# Substitutions in a minibinder against a Rhodococcus EVE domain protein

Target, an EVE domain-containing protein from Rhodococcus sp. SBT000017: MIKCNPHKTDLAPMVASVKAHEHWCVADNYRTRLMVPGQPVLFWVSSHPRRGIWGAGTLTGTPVPGPQWKVASDIVLFDEPILASGIQSIAALSALEVFRSPQQSNPSWVDASAWAVIRQLLPSMM

Starting binder, 65 residues: SILMKQKDKIRKEVEKNGIKGVSDKVFNIMLEKIEAYAKERGAKITDMLILAMFYDAQNKGKLNQ

Predicted complex (target, then binder):
């Protein structure tokens, strides 16, 4: 997951364009080193009344090293968010990193079994 | 304005999502801003856009003015 904190990033431009921003800050860690182009990515909005998954897409590049590491993505927003309260009520998803470690830097990991469950919640093919 | 005709419905939805205590004056200004923003961007005015505009404004302290 790529996570957005609305206290740091305005939501309206992304909602108006129906797309998340192309570039996101990521930490220099093991999760970032696993990121490759073509990987599915979920867009998580934190610290919001409608906290949850707001969109999905794919990574379009490898992480770029620098003073602040960044990764490129192509993420389309859903008409309606998949709310964190609904996700957390599903036993297979209750241990996701966004729930266990909500202050963790980008990216957050989603394992194959959790991903299989989340795919069933997503709007059909967008 | 189209959103002004739906003002009571929009206020209920905004308050349901935790944005409360917005004065009538500021609320009207926000509705005008949302319509102008959507027109400028060619964007559809959805509940998502309305809530995003209100929440972005709340984070900047503009709803208390």
């Amino acid at each position: 997951m790529i996570k957005c904190n609305p206290h740091k990033t305005d939501l309206a431009p992304m909602v108006a364009s129906v797309k998340a921003h192309e570039h996101w800050c990521v930490a220099d860690n093991y999760r970032t080193r696993l990121m490759v182009p073509g990987q599915p990515v979920l867009f998580w909005v934190s610290s919001h009344p409608r906290r949850g998954i707001w969109g999905a897409g794919t990574l379009t590049g490898t992480p770029v090293p620098g003073p602040q590491w960044k990764v490129a993505s192509d993420i389309v927003l859903f008409d309606e968010p998949i709310l964190a309260s609904g996700i957390q009520s599903i036993a297979a998803l209750s241990a996701l990193e966004v729930f266990r470690s909500p202050q963790q830097s980008n990216p957050s990991w989603v394992d194959a079994s959790a991903w299989a469950v989340i795919r069933q919640l997503l709007p059909s093919m967008m | 304005s189209i959103l002004m005709k739906q003002k009571d419905k929009i206020r209920k939805e905004v308050e349901k999502n935790g944005i409360k205590g917005v004065s009538d004056k500021v609320f009207n200004i926000m509705l005008e801003k949302i319509e102008a923003y959507a027109k400028e961007r060619g964007a559809k005015i959805t509940d998502m856009l309305i809530l995003a505009m209100f929440y972005d404004a709340q984070n900047k302290g503009k709803l208390n003015q």

The site on the target comprised a helical patch (Leu11, Ala12, Pro13, Val15 and Ala16), the strand residue Trp54, and loop residues Pro6, His7, Asp10, Ser47 to Arg50 and Phe78 to Pro81. All structures and binding effects described here came from computation, not experiment.

Each variant was made from, and compared with, the reference: the best design up to that point, initially the starting binder. All substitutions were in the binder.

## Helices 1 and 2 and the adjoining face of helix 3

Tyr37 to Phe altered a helix 2 residue that rested against target Ala12. Predicted affinity was retained, and the reference stayed as it was. Phe37 touched target Ala12, Pro13 and Ala16, but the wider contact brought no clear gain. The tyrosine hydroxyl appeared dispensable beside this nonpolar patch.

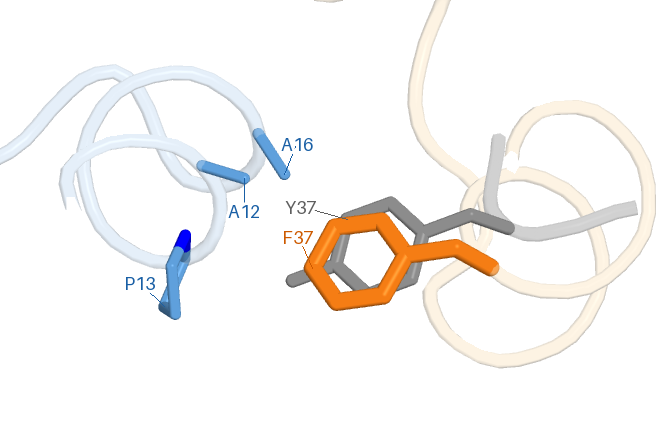
Tyr37 to Phe beside target Ala12, Pro13 and Ala16, with the old side chain gray, the new one orange and target residues blue. In every panel, a dashed line is a polar contact in that particular model; the text goes by what most predictions agree on, which may be fewer bonds.

Asn17 to Asp changed a helix 1 residue lying against target Arg50. The variant showed better predicted binding and became the reference. Asp17 packed against target Pro49 and Arg50 and formed a salt bridge with the arginine. Aspartate is nearly the same shape as asparagine, so the added negative charge was the likely source of the gain.

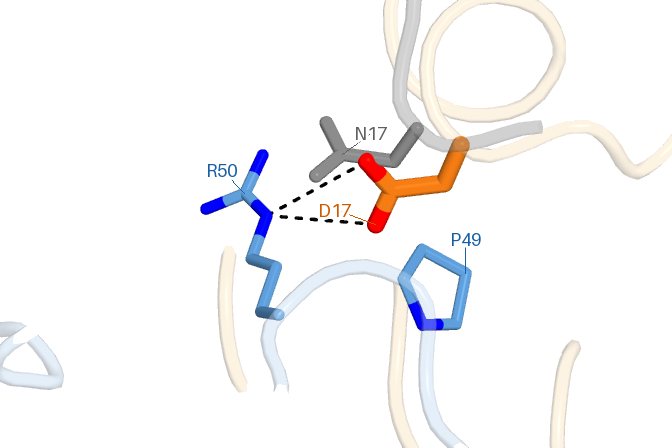
Asn17 to Asp beside target Pro49 and Arg50.

Glu13 to Arg, in helix 1, was combined with Met53 to Ile, in helix 3. Glu13 had grazed target Arg50, and Met53 had packed against target Ala12. Predicted binding under this pair was impaired, and it was not kept. Arg13 placed a positive charge near Arg50, while Ile53 only brushed Ala12 and binder Leu49 lost its contact with that alanine. Repulsion, looser packing or both could have been responsible.

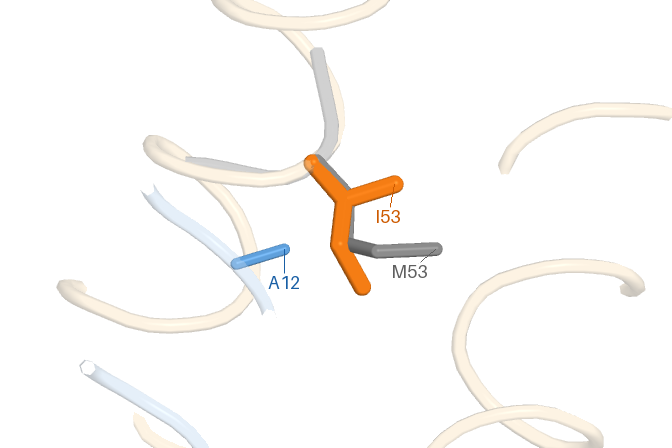
Met53 to Ile beside target Ala12.

Tyr37 to Asn and Leu51 to Glu replaced the ring on target Ala12 and a helix 3 leucine in slight contact with target Arg50. With these substitutions, the modelled interaction was severely undermined, and they were dropped. No reliable bound arrangement emerged, so new contacts could not be assigned. Exchanging two largely hydrophobic side chains for polar ones may have weakened the interface or the binder's own fold.

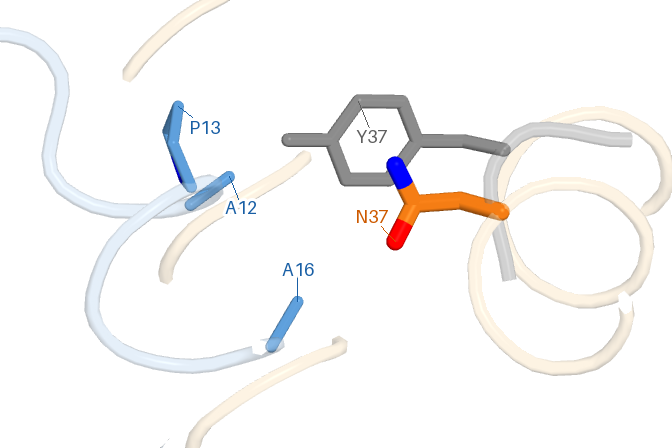
Tyr37 to Asn with target Ala12, Pro13 and Ala16.

## Helix 3 and its neighbors at the target helix

Leu49 to Met was paired with Leu51 to Ile. Leu49 had covered target Ala12, Val15 and Ala16, whereas Leu51 had only skimmed target Arg50. The variant lost much of its predicted affinity and was discarded. Met49 kept Val15 and Ala16 but not Ala12, and Ile51 lightly touched target His48 and Arg50. These modest differences did not fully explain so large a loss, although isoleucine, which branches close to the backbone, may have suited the helix less well.

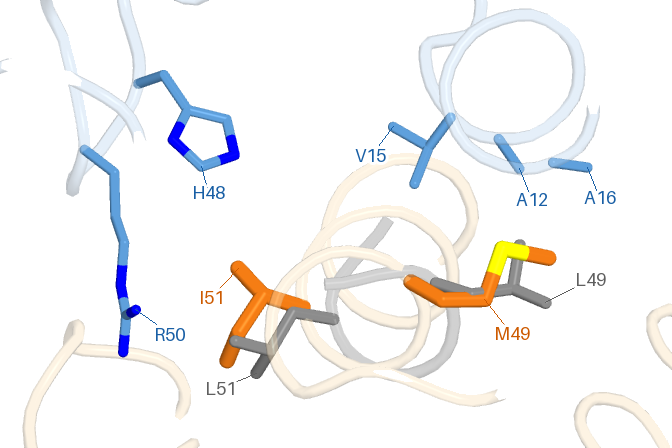
Leu49 to Met and Leu51 to Ile with target Ala12, Val15, Ala16, His48 and Arg50.

Arg41 to Trp and Asp56 to His were introduced together. Arg41, in helix 2, had no steady target contact. Asp56, in helix 3, lay against target Asp10 and Leu11 and hydrogen-bonded to the backbone of target Leu11 and Ala12. The resulting interface was predicted to be far less stable, and the reference stood. The complex could not be modelled with confidence. A carboxylate is well suited to accepting hydrogen bonds from backbone amides at the start of a helix, and losing these may have outweighed any relief from the like charge of Asp10. The bulky Trp41 could also have contributed.

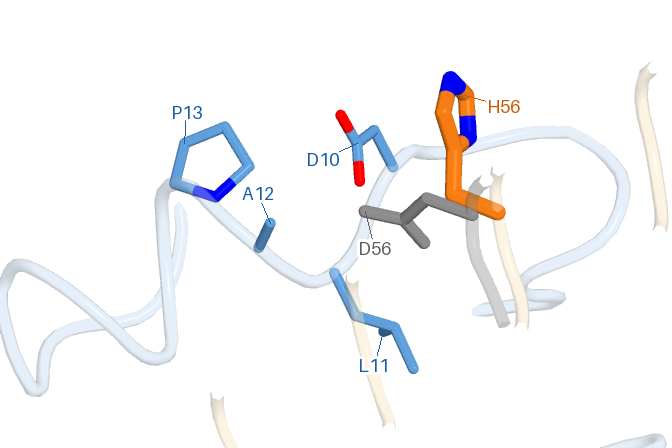
Asp56 to His with target Asp10, Leu11, Ala12 and Pro13.

Lys60 to Asn replaced a helix 3 residue that formed a salt bridge with target Asp10. Predicted affinity remained about level, and the reference kept its lysine. Asn60 hydrogen-bonded to the same aspartate, suggesting that a neutral polar partner served about as well as a positive one.

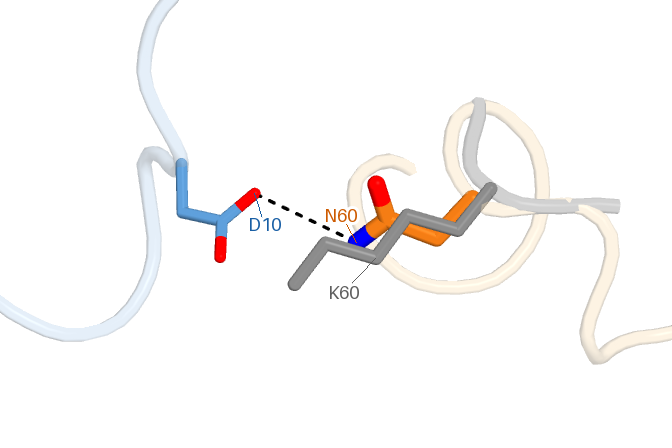
Lys60 to Asn beside target Asp10.

Tyr37 to His again changed the ring resting on target Ala12. This variant showed much poorer predicted binding and was set aside. His37 made only glancing contact with target Ala12, Pro13 and Ala16. Binder Arg41 now reached Pro13, and binder Met48 lost a contact with target Arg50. Since phenylalanine had been tolerated, position 37 probably needed a larger, more hydrophobic ring than histidine offered.

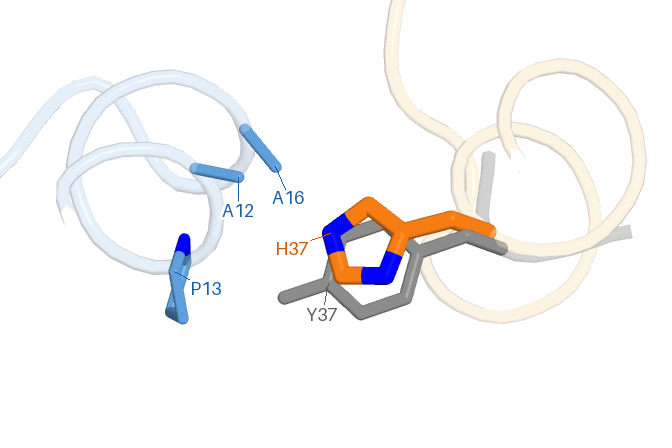
Tyr37 to His beside target Ala12, Pro13 and Ala16.

## The target loops around Pro6 and Arg50

Glu13 to Asp was combined with Tyr55 to Trp. Glu13 had been marginally in touch with target Arg50. Tyr55, in helix 3, had packed against target Pro6, His48 and Pro49 and hydrogen-bonded to the backbone of target Ser47. Predicted binding was improved, and both substitutions entered the reference. Asp13 had no steady target contact. Trp55 gave up the Ser47 bond but added target His7 and Leu11 to the tyrosine's packing partners. The larger ring plausibly filled the space between the loops better, though its effect was not separated from that of Asp13.

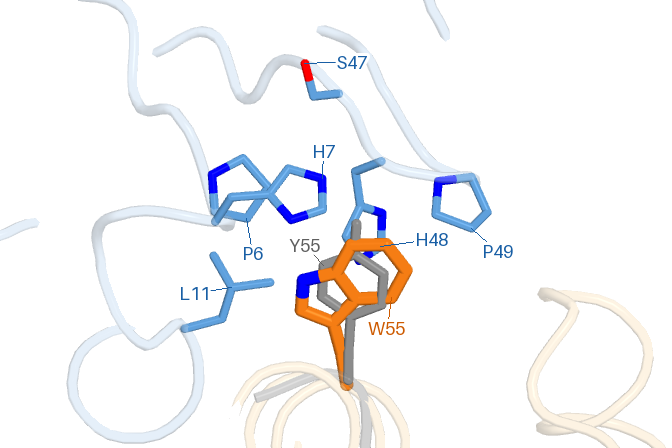
Tyr55 to Trp among target Pro6, His7, Leu11, Ser47, His48 and Pro49.

Leu51 to Trp and Met53 to Ile altered the residues that grazed target Arg50 and packed on target Ala12, respectively. The pair greatly weakened the modelled interaction and was not adopted. Trp51 reached target Leu11, Arg50 and Trp54, but Ile53 scarcely met Ala12, and binder Leu49 lost that contact, as in the earlier Ile53 variant. The added bulk may have disturbed the seating of helix 3, or its new contacts may have failed to offset poorer packing on Ala12.

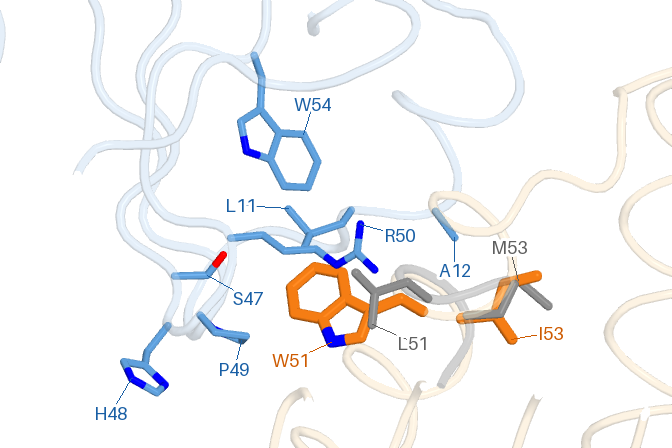
Leu51 to Trp and Met53 to Ile with target Leu11, Ala12, Ser47 to Arg50 and Trp54.

Asp13 to Val changed a residue with no steady target contact. The variant lost predicted affinity, so Asp13 was retained. Val13 made no steady contact either, leaving the result unexplained by the interface contacts. A longer-range attraction between an acidic residue here and target Arg50 was one possibility.

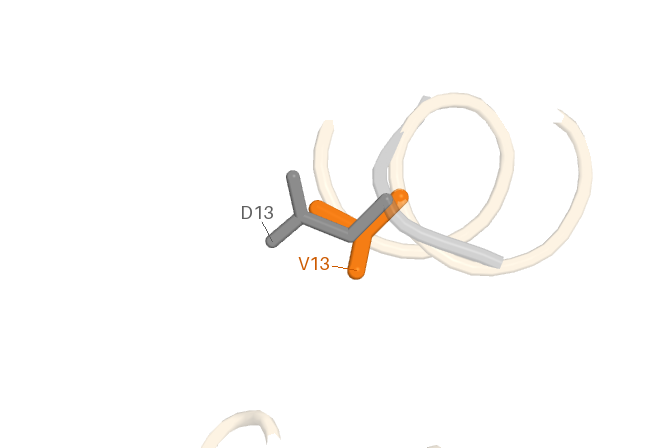
Asp13 to Val, with no target residue near enough to be drawn.

Asp17 to Asn and Trp55 to Tyr restored two starting residues, replacing the salt-bridge partner of target Arg50 and the ring between the target loops. The interface was predicted to be less stable, and the reference was unchanged. Asn17 still touched Arg50, but lost the salt bridge and target Pro49. Tyr55 regained the bond to target Ser47 while losing target His7 and Leu11, and binder Leu51 picked up target His48. The result agreed with the earlier benefit of Asp17 but did not isolate the role of Trp55.

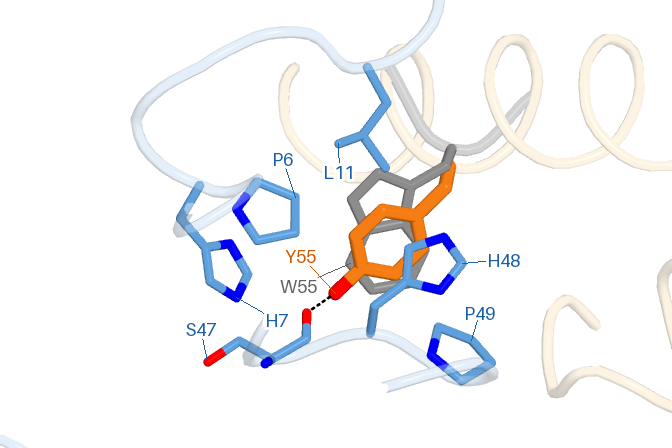
Trp55 to Tyr among target Pro6, His7, Leu11, Ser47, His48 and Pro49.

## The two ends of helix 3 and the binder periphery

Met48 to Ser was paired with Asp56 to Val. Met48, early in helix 3, had packed against target Arg50, Trp54 and Pro81, and Asp56 had bonded to the backbone of target Leu11 and Ala12. Predicted affinity diminished sharply, and neither substitution was kept. No dependable binding geometry was obtained. Serine was probably too small to replace the methionine's packing, and a valine side chain cannot form hydrogen bonds, so either change could have been damaging.

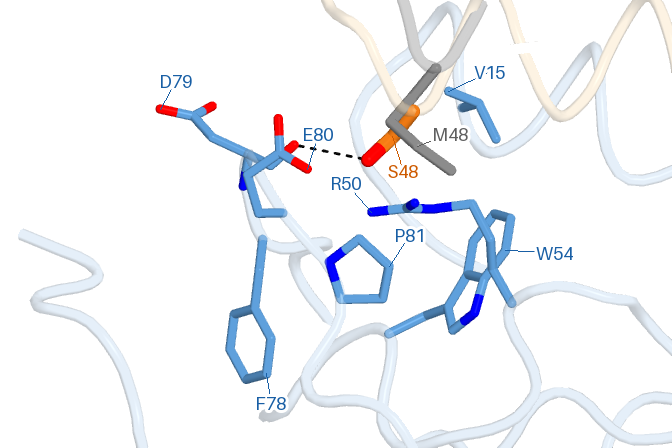
Met48 to Ser with target Val15, Arg50, Trp54 and Phe78 to Pro81.

Met53 to Glu and Asn59 to Asp changed a contact with target Ala12 and a helix 3 hydrogen bond to the backbone of target Pro6. The variant showed poorer predicted binding and was not carried forward. Glu53 still lay against Ala12. Asp59 instead touched and hydrogen-bonded to target His7, and binder Trp55 lost target Leu11. Aspartate lacks the amide that can donate to a proline carbonyl, and two more negative charges in the vicinity of target Asp10 may also have been unfavorable.

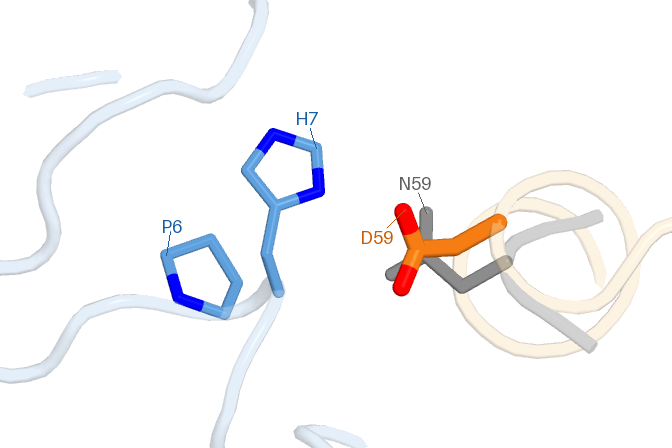
Asn59 to Asp beside target Pro6 and His7.

Glu32 to Leu, in helix 2, and Asp47 to Thr, in helix 3, replaced two acidic residues without steady target contacts. Binding was predicted to improve, and this variant became the reference. Neither new residue touched the target steadily, and binder Met48 lost its contact with target Arg50, so direct contacts did not account for the gain. An effect on the binder's fold or overall charge was possible.

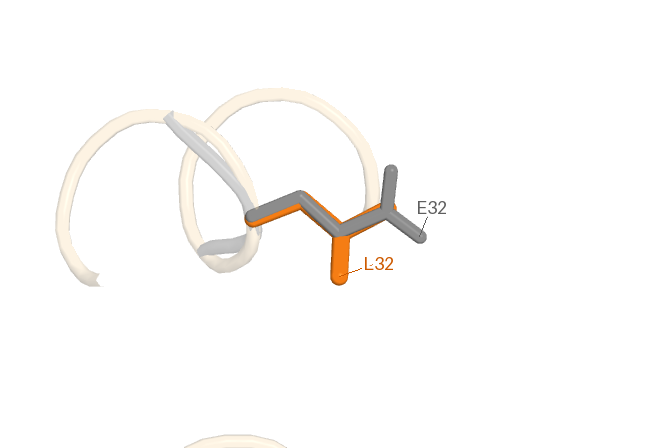
Glu32 to Leu, with no target residue within drawing range.

Asp17 to Asn and Trp55 to Tyr were then repeated in this background. Asp17 had held its salt bridge to target Arg50, and Trp55 had added a hydrogen bond to the backbone of target Pro6 to its packing. The modelled interaction was undermined, this time by a large margin, and the reference stood. The salt bridge disappeared, and Tyr55 bonded to target Ser47 instead of Pro6, without reaching target His7 or Leu11. Loss of the extra Pro6 bond may have contributed to the steeper drop.

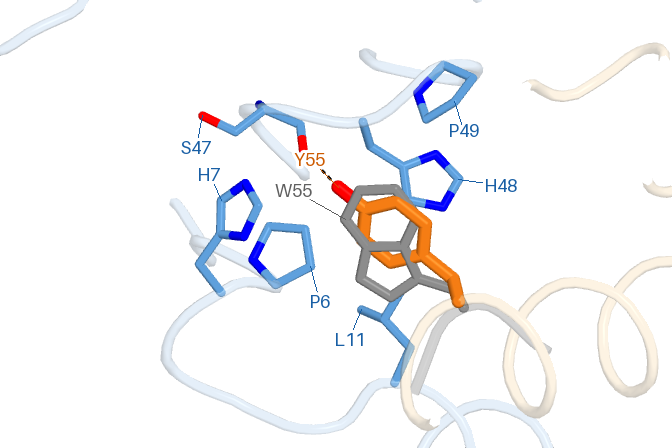
Trp55 to Tyr with target Pro6, His7, Leu11, Ser47, His48 and Pro49.

Met48 to Phe was combined with Trp55 to Leu. Met48 had nestled against target Val15, Trp54, Asp79 and Pro81, and Trp55 had spanned target Pro6, His7, Leu11, His48 and Pro49. The variant suffered a large loss of predicted affinity and was discarded. Its position on the target could not be established with confidence. Rigid phenylalanine may not have fitted where flexible methionine did, and leucine offered neither the broad surface nor the hydrogen-bond donor of tryptophan.

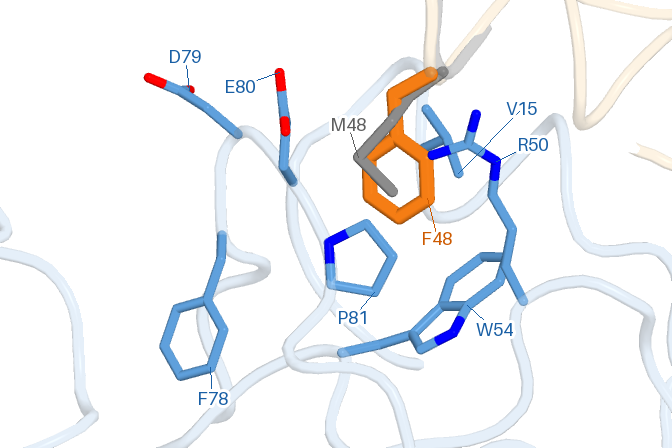
Met48 to Phe with target Val15, Arg50, Trp54 and Phe78 to Pro81.

## The resulting design and the preferences of the site

The best design overall carried Glu13 to Asp, Asn17 to Asp, Glu32 to Leu, Asp47 to Thr and Tyr55 to Trp. It was predicted to bind far better than the starting binder, with a confidently modelled interface.

Final binder: SILMKQKDKIRKDVEKDGIKGVSDKVFNIMLLKIEAYAKERGAKITTMLILAMFWDAQNKGKLNQ

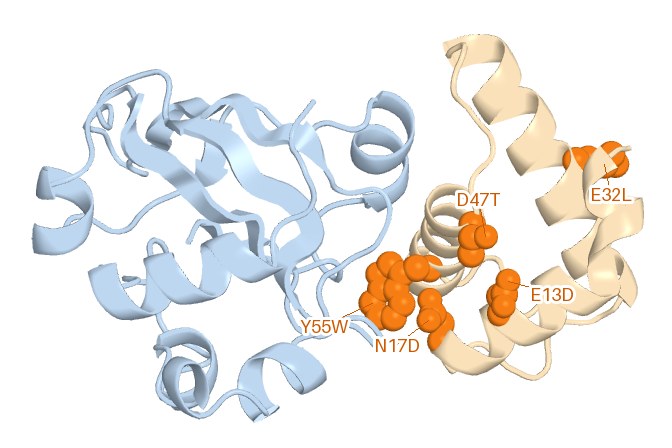
The whole final complex, with the target pale blue, the binder pale orange and side chains that differ from the start shown as orange spheres.

The predictions favored an interface built on binder helix 3. Leu49, Ala52 and Met53 supplied nonpolar cover for the target helix, supported by loop residue Ala43 and by Tyr or Phe at position 37. Flexible Met48 lay against target Trp54 and Pro81, Leu51 met target Arg50, and the large ring of Trp55 spanned the Pro6 and Pro49 loops.

Among the binder's polar positions, the predictions favored Asp17 opposite target Arg50, Asp56 on the backbone of target Leu11 and Ala12, and Asn59 at target Pro6 and His7. Either Lys or Asn at position 60 suited target Asp10. Leu32 and Thr47 helped as a pair, for reasons that remained unclear.

The clearest substitutions to avoid were His at position 37 and Val at position 13, each unfavorable on its own. Arg at position 13 and every replacement tried at positions 48, 49, 51, 53, 56 and 59 also accompanied weaker predicted binding, but only in pairs, so those cautions were less certain.